A phenylalanine sits on a strand of our target, a YncE family protein from Mycolicibacterium hassiacum, in a site it shares with glycine-bearing loops, isoleucines and several charged side chains. Facing it are the second and third helices of an 86-residue minibinder. Every structure and binding effect described here is computed rather than measured.

Target sequence: MLVSISPDEEYFYLLRAGFAVEMATIDDGEPILGIIVPGAIPGALAAGPSGHVAYALSGEEQALYRLDFDNRTRDSLQLGVAPRRVVATDNYVFVGHDTQLSVVDVRSWTVISTLPLAAGTRDMALSADGSYLYVAGHQVVQVFSVADLVARVETEVAV

Starting binder: SLKEKAIKALEKAKKTLSEDDQLEFMDALHDFIVEKEKEAEGDEEKEEYVAELWELGHEFVNNWKKMSPEEKKEMFDKILAIILLL

Predicted starting complex, target first:
Amino acid sequence: MLVSISPDEEYFYLLRAGFAVEMATIDDGEPILGIIVPGAIPGALAAGPSGHVAYALSGEEQALYRLDFDNRTRDSLQLGVAPRRVVATDNYVFVGHDTQLSVVDVRSWTVISTLPLAAGTRDMALSADGSYLYVAGHQVVQVFSVADLVARVETEVAV
Amino acid sequence: SLKEKAIKALEKAKKTLSEDDQLEFMDALHDFIVEKEKEAEGDEEKEEYVAELWELGHEFVNNWKKMSPEEKKEMFDKILAIILLL
């Protein structure tokens, strides 16, 4: 995705020059500020569903970045494998890779589960209400129930 | 000024070479570049300098883990030279 719109629809996020994620006003396209993401992956940018938070991926670092545009802070999380795409809910961030899906818990800021992907990740989307995650790979779209995805993982970890 | 802030942050990052100081420099550099990009509209020579700063910023931040301290200091010197021209 080339740009992503903030939930209040006043701003949009874009990757500038391959390293700066800018928050700009929709009215005139003027950047308000930018946050540096080393090794940012073009097209791997997701607005959080609330506030002025964006998520970006770093290829070289194999990392997920959480960008807070109200405080101009960045928080990185090592994924250990090259990421491709990202989408976010209030409680979880989903990162698609070549052979796996990473589930990140926003509150703990940790990877809580990984699941295999049969056909990689060319794109990802959430349903309008966030109940389903679609992972488009090579000639295949996998569909996940978000509730089932996180509930099963938490049961295994708690044991 | 954004120029003074960028130069101050550059000098600190060049001295310490810490990742935090390098990121703070890049934040300040970004703000400076955006300001000068607006000021440079219609000035071809300044537009070329602005474009070079975007390219050097990209090169620095995306390669700094592979750069020696000497290579980083050379990059800081290149960036500073252009900041001083704008």

## Round 1: Positions 27 and 30

Two substitutions fall on the binder's second helix: Asp27 to Tyr and His30 to Tyr. Asp27 forms a salt bridge with the target's Arg74, while His30 lies against its Ala20 and Glu22, hydrogen bonding to the latter.

The result is a predicted gain, and both stay. On the target, Tyr27 covers Ile35, Ile36 and Arg72 and hydrogen bonds to the Ile36 backbone. Tyr30 keeps the histidine's contacts and adds Leu33 and Gly34. Large rings with polar tips seem to suit this partly oily surface.

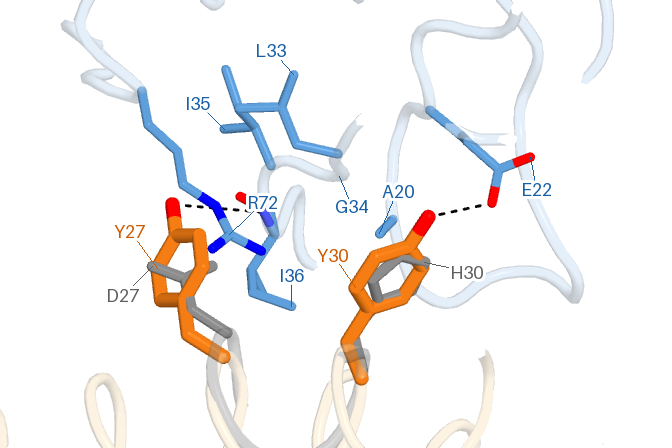
Asp27 to Tyr and His30 to Tyr, with old side chains gray, new ones orange and target residues, including Glu22, Ile36 and Arg72, blue. Here and below, any dashes link polar atoms that lie close in one sampled model; only those that persist from model to model count as bonds in the text.

## Round 2: Position 22

The binder's Gln22, which has no lasting contact with the target, changes to Phe. The modelled interaction is essentially unchanged, so Gln22 remains. The new ring finds no partner either.

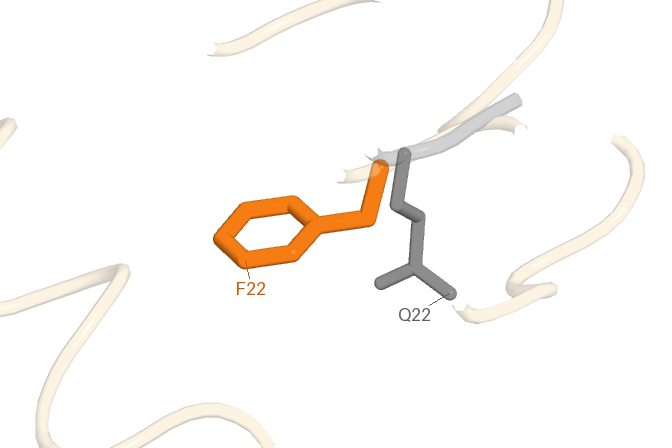
Gln22 to Phe, with no target residue near enough to draw.

## Round 3: Positions 37 and 58

Next come Glu37 to Tyr and His58 to Thr. Glu37 pairs with the target's Arg16, and His58, on the third helix, touches the target's Gly18 and hydrogen bonds to its Ala17 backbone.

A large predicted loss rules the pair out. Tyr37 makes no steady contact, and Thr58 keeps only Gly18. Either missing polar link could be responsible.

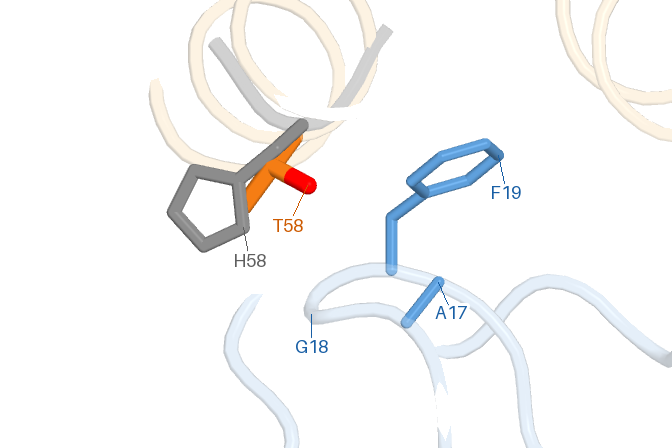
His58 to Thr beside the target's Ala17, Gly18 and Phe19.

## Round 4: Positions 51 and 58

This round combines Ala51 to Arg with His58 to Tyr. Ala51 stays clear of the target, whereas His58 meets its Ala17 and Gly18.

The modelled interaction gets stronger, and both substitutions carry forward. Arg51 makes no steady contact. Tyr58 gives up the hydrogen bond but rests on the target's Gly18 and Phe19. Glycine leaves backbone exposed for a flat ring to cover, which may contribute.

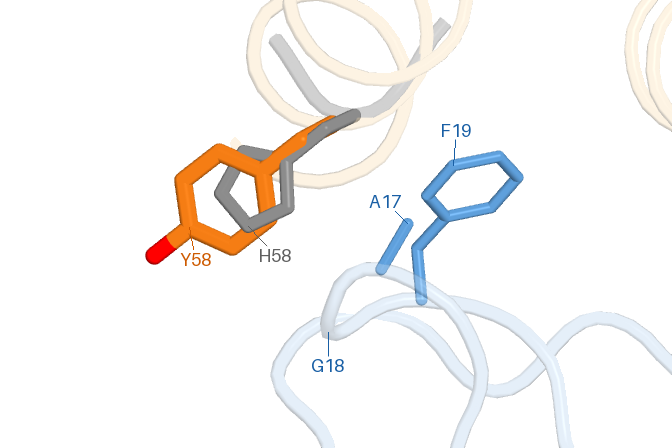
His58 to Tyr near the target's Ala17, Gly18 and Phe19.

## Round 5: Position 26

Met26 to Ala shortens a binder side chain that leans on the target's Ile36. This is computed to be favorable, and it joins the best design so far.

Ala26 still reaches Ile36, though the binder's Tyr58 slips off the target's Phe19. The contacts offer no clear explanation; perhaps a methyl group fills the space without the cost of ordering a flexible methionine.

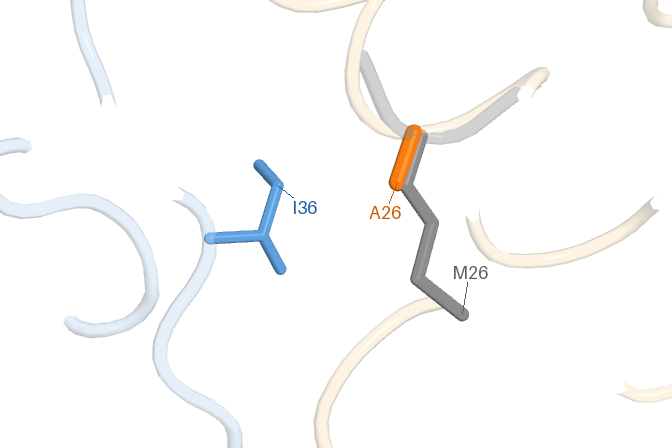
Met26 to Ala next to the target's Ile36.

## Round 6: Positions 27 and 61

Tyr27 to Phe arrives with Val61 to Gln. Tyr27 spans the target's Ile35, Ile36 and Arg72 and holds a backbone hydrogen bond, while Val61 nestles among its Phe19, Ile36 and Pro38.

Together they are expected to hurt badly, and neither is kept. Phe27 preserves the packing but has no hydroxyl for the hydrogen bond. Gln61 retains only Phe19, plausibly because an amide fits poorly among nonpolar groups. The two effects cannot be separated.

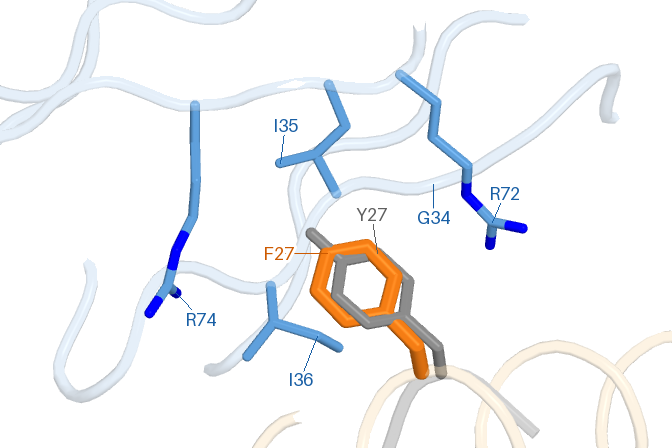
Tyr27 to Phe, with the target's Ile35, Ile36, Arg72 and Arg74.

## Round 7: Positions 23 and 57

The substitutions are Leu23 to Gln and Gly57 to Leu. Leu23 sits against the target's Ile36 and Arg74, and Gly57 just grazes its Phe19.

The modelled interaction gets much weaker, so both are dropped. Leu57 does reach Phe19, but Gln23 only brushes Arg74, and neither it nor the binder's Ala26 touches Ile36. Exposing that isoleucine may be costly, or the added leucine may crowd the interface.

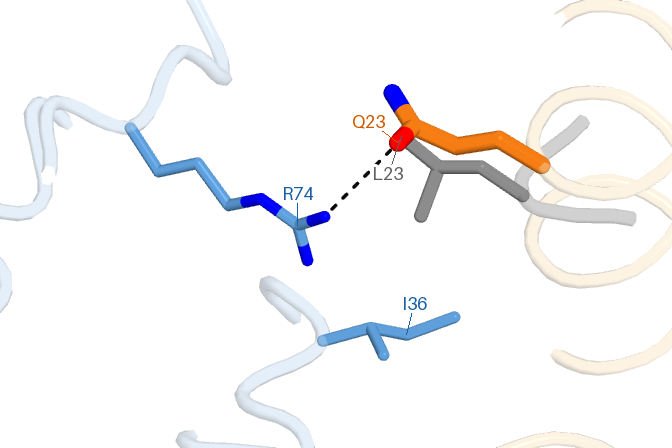
Leu23 to Gln alongside the target's Ile36 and Arg74.

## Round 8: Position 15

Lys15 to Glu reverses a charge on the binder's first helix, where the lysine has no regular target partner. Predicted binding hardly moves, and Lys15 stays. The glutamate is equally uninvolved.

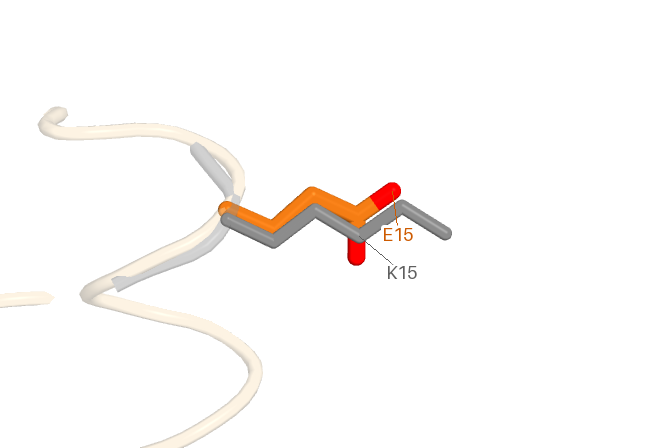
Lys15 to Glu, too far from the target for any of its residues to appear.

## Round 9: Position 62

The binder's Asn62 hydrogen bonds to the backbone of the target's Gly18 and Gly39. Changing Asn62 to Asp brings a predicted loss, and asparagine is retained.

Asp62 loses both bonds and scarcely meets Gly39. Although similar in shape, it cannot donate hydrogen bonds as an amide does, and its charge probably sits poorly near backbone carbonyls.

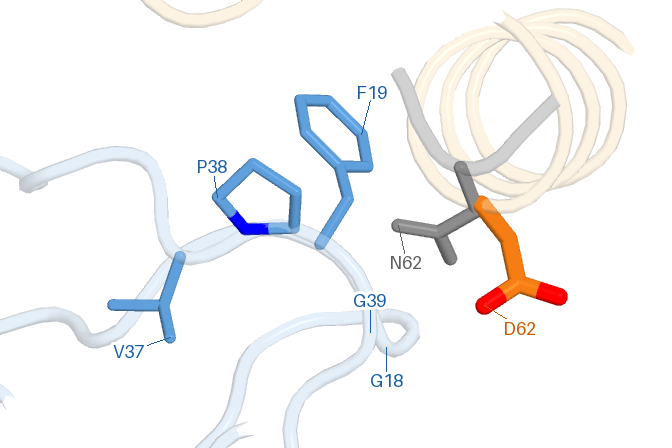
Asn62 to Asp among target residues including Gly18, Pro38 and Gly39.

## Round 10: Position 27

Tyr27 to Asp puts the starting residue back in place of the ring lying over the target's Ile35, Ile36 and Arg72. The reversal is computed to be unfavorable, so Tyr27 stays.

The salt bridge to the target's Arg74 returns, but the ring's contacts vanish and the binder's Leu23 loses its packing. This lone substitution supports a contribution from Tyr27 itself, whose coverage and hydrogen bond apparently outweigh the ion pair.

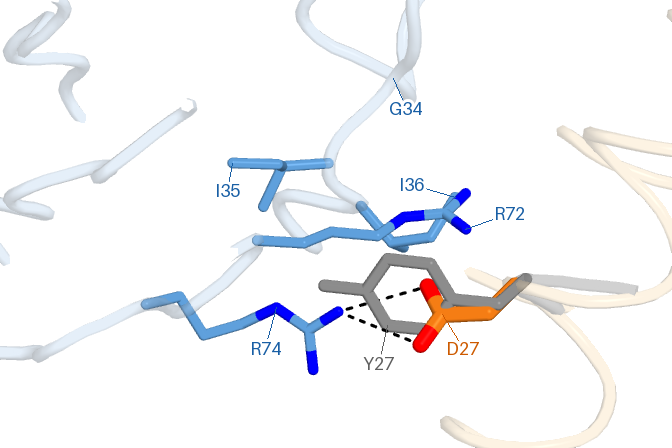
Tyr27 to Asp near the target's Ile35, Ile36, Arg72 and Arg74.

## Round 11: Positions 60 and 82

Phe60 to Leu and Ile82 to Val trim side chains on the binder's third and fourth helices, neither in steady contact with the target. The pair is expected to help and enters the best design so far.

The new residues also stay off the target, so contacts do not account for the result. An adjustment in the binder's own packing is one possibility.

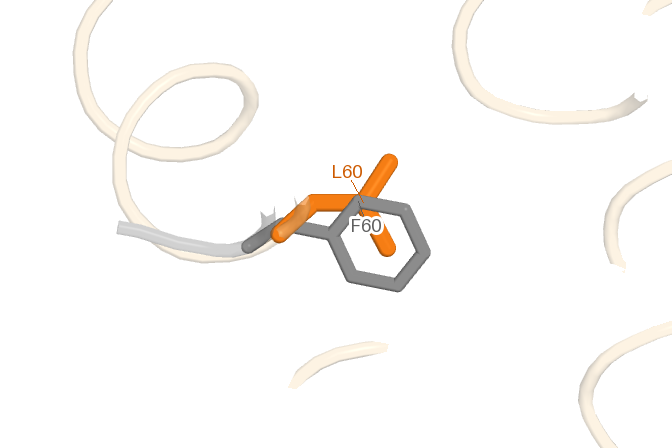
Phe60 to Leu, with no target residue within drawing range.

## Round 12: Positions 31 and 66

Asp31 to Leu is tested with Lys66 to Leu. The old residues form salt bridges with the target's Arg72 and Glu60, respectively.

The predicted loss is large, and the charged residues stay. Neither leucine finds a partner, and the binder's Leu23 and Tyr27 shed some packing. These target charges probably need counterparts, though either bridge could matter more.

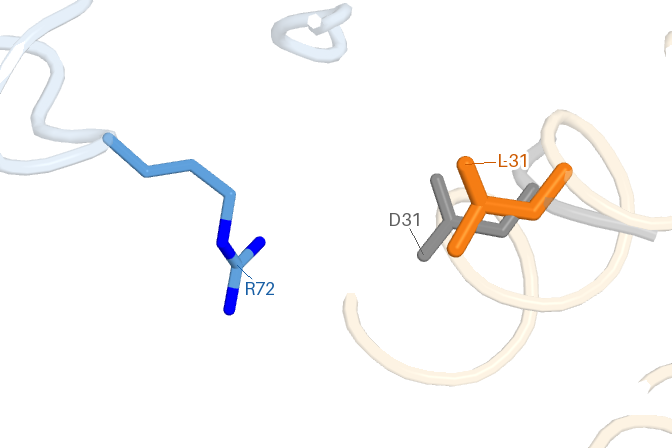
Asp31 to Leu opposite the target's Arg72.

## Round 13: Positions 30 and 54

Two rings shrink with Tyr30 to His and Trp54 to Phe. On the target, Tyr30 touches Ala20, Glu22, Leu33 and Gly34, and Trp54 covers Arg16, Ala17 and Phe19.

This combination is computed to be strongly unfavorable and is set aside. His30 keeps the hydrogen bond to Glu22 but falls short of Leu33 and Gly34. Phe54 meets the same partners as tryptophan with a smaller face. Reduced coverage at either position could explain the result.

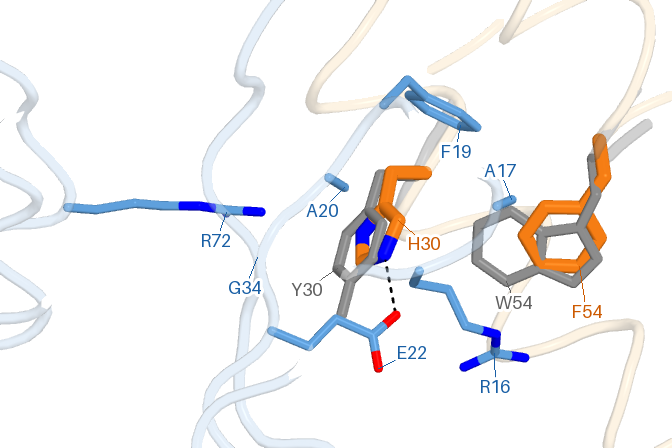
Tyr30 to His and Trp54 to Phe, with target residues including Arg16, Phe19, Glu22 and Gly34.

## Round 14: Positions 31 and 37

Here Asp31 to Glu accompanies Glu37 to Tyr. Asp31 pairs with the target's Arg72, and Glu37 with its Arg16.

The modelled interaction weakens sharply, and neither substitution survives. Glu31 maintains its salt bridge, while Tyr37 again has no partner. As in round 3, suspicion falls on the broken link to Arg16, although the longer acid at position 31 could also cost something.

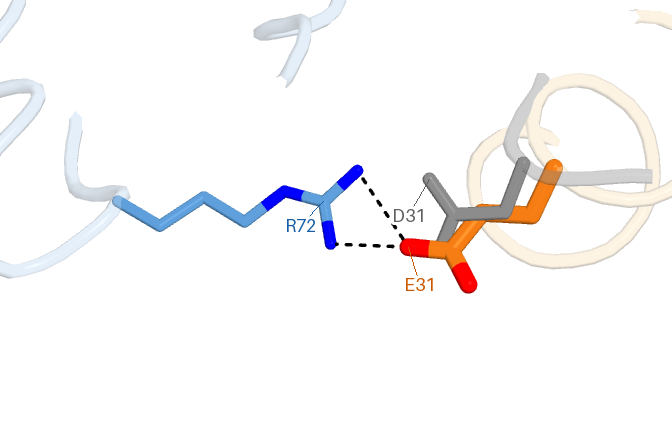
Asp31 to Glu facing the target's Arg72.

## Round 15: Positions 27 and 37

Tyr27 to Gln and Glu37 to Asn introduce two amides. They replace the ring on the target's Ile35, Ile36 and Arg72 and the acid paired with its Arg16.

The outcome is a predicted loss, leaving the best design so far unchanged. Gln27 still touches Ile36 and Arg72, but loses Ile35 and moves its hydrogen bond to the target's Gly34 backbone. Asn37 makes no lasting contact. Every variant lacking Glu37 fares worse, though each carries a second substitution.

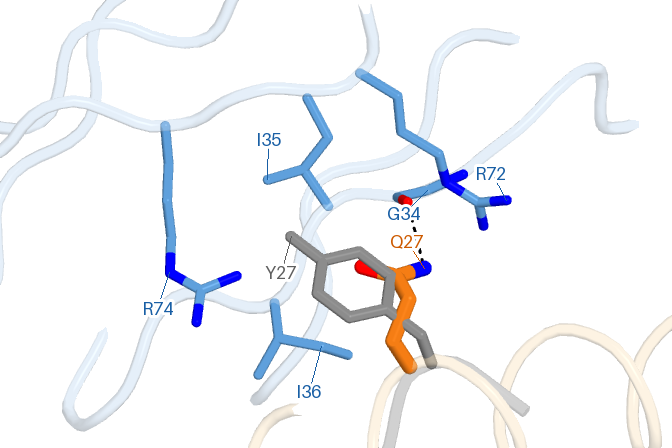
Tyr27 to Gln beside target residues including Gly34, Ile36 and Arg72.

## Round 16: Positions 52 and 58

Glu52 to Lys is paired with Tyr58 to His. Glu52 has no steady target contact, and Tyr58 now rests only on the target's Gly18.

These substitutions are expected to hurt, and both are discarded. Lys52 stays off the target, while His58 regains its hydrogen bond to the target's Ala17 backbone. Together with round 4, this suggests that tyrosine's coverage is worth more than that bond, but neither round changes position 58 alone.

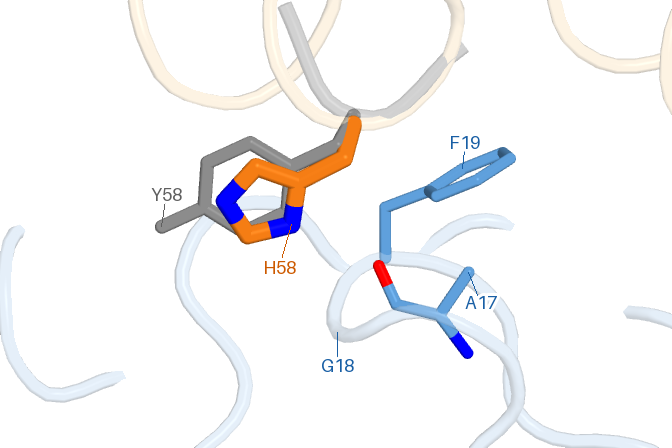
Tyr58 to His next to the target's Ala17, Gly18 and Phe19.

## What this target wants

The best design overall comes from round 11 and carries Ala26, Tyr27, Tyr30, Arg51, Tyr58, Leu60 and Val82. Its modelled interface is confident, and its predicted gain over the start is large.

Final binder: SLKEKAIKALEKAKKTLSEDDQLEFAYALYDFIVEKEKEAEGDEEKEEYVRELWELGYELVNNWKKMSPEEKKEMFDKILAVILLL

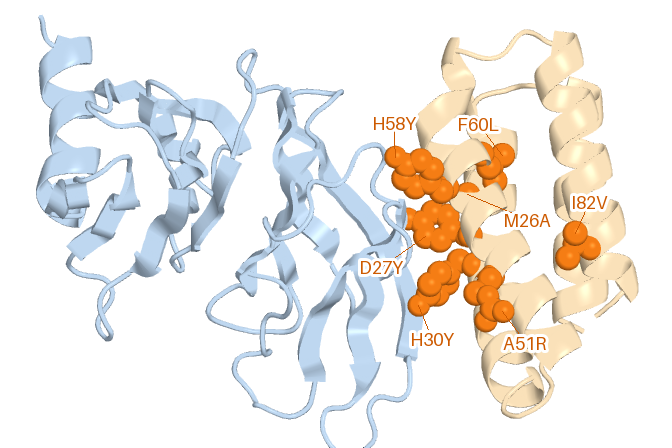
The final complex, with the target pale blue, the binder pale orange and side chains that differ from the start as orange spheres.

The predictions favor nonpolar cover around the target's Ile36 and Phe19, supplied by the binder's Leu23, a small Ala26 and Val61, along with broad rings at positions 27, 30, 54 and 58. Tyr27 and Tyr30 add hydrogen bonds, and the neutral amide of Asn62 suits the target's glycine backbones. The models also favor keeping acids at binder positions 31 and 37, opposite the target's Arg72 and Arg16, and a lysine at 66, opposite its Glu60.

The clearest things to avoid, going by the predictions, are aspartates at binder positions 27 and 62. Evidence from paired substitutions also argues against shrinking the interface rings, placing glutamine at 23 or 61, and trading those salt bridges for uncharged side chains.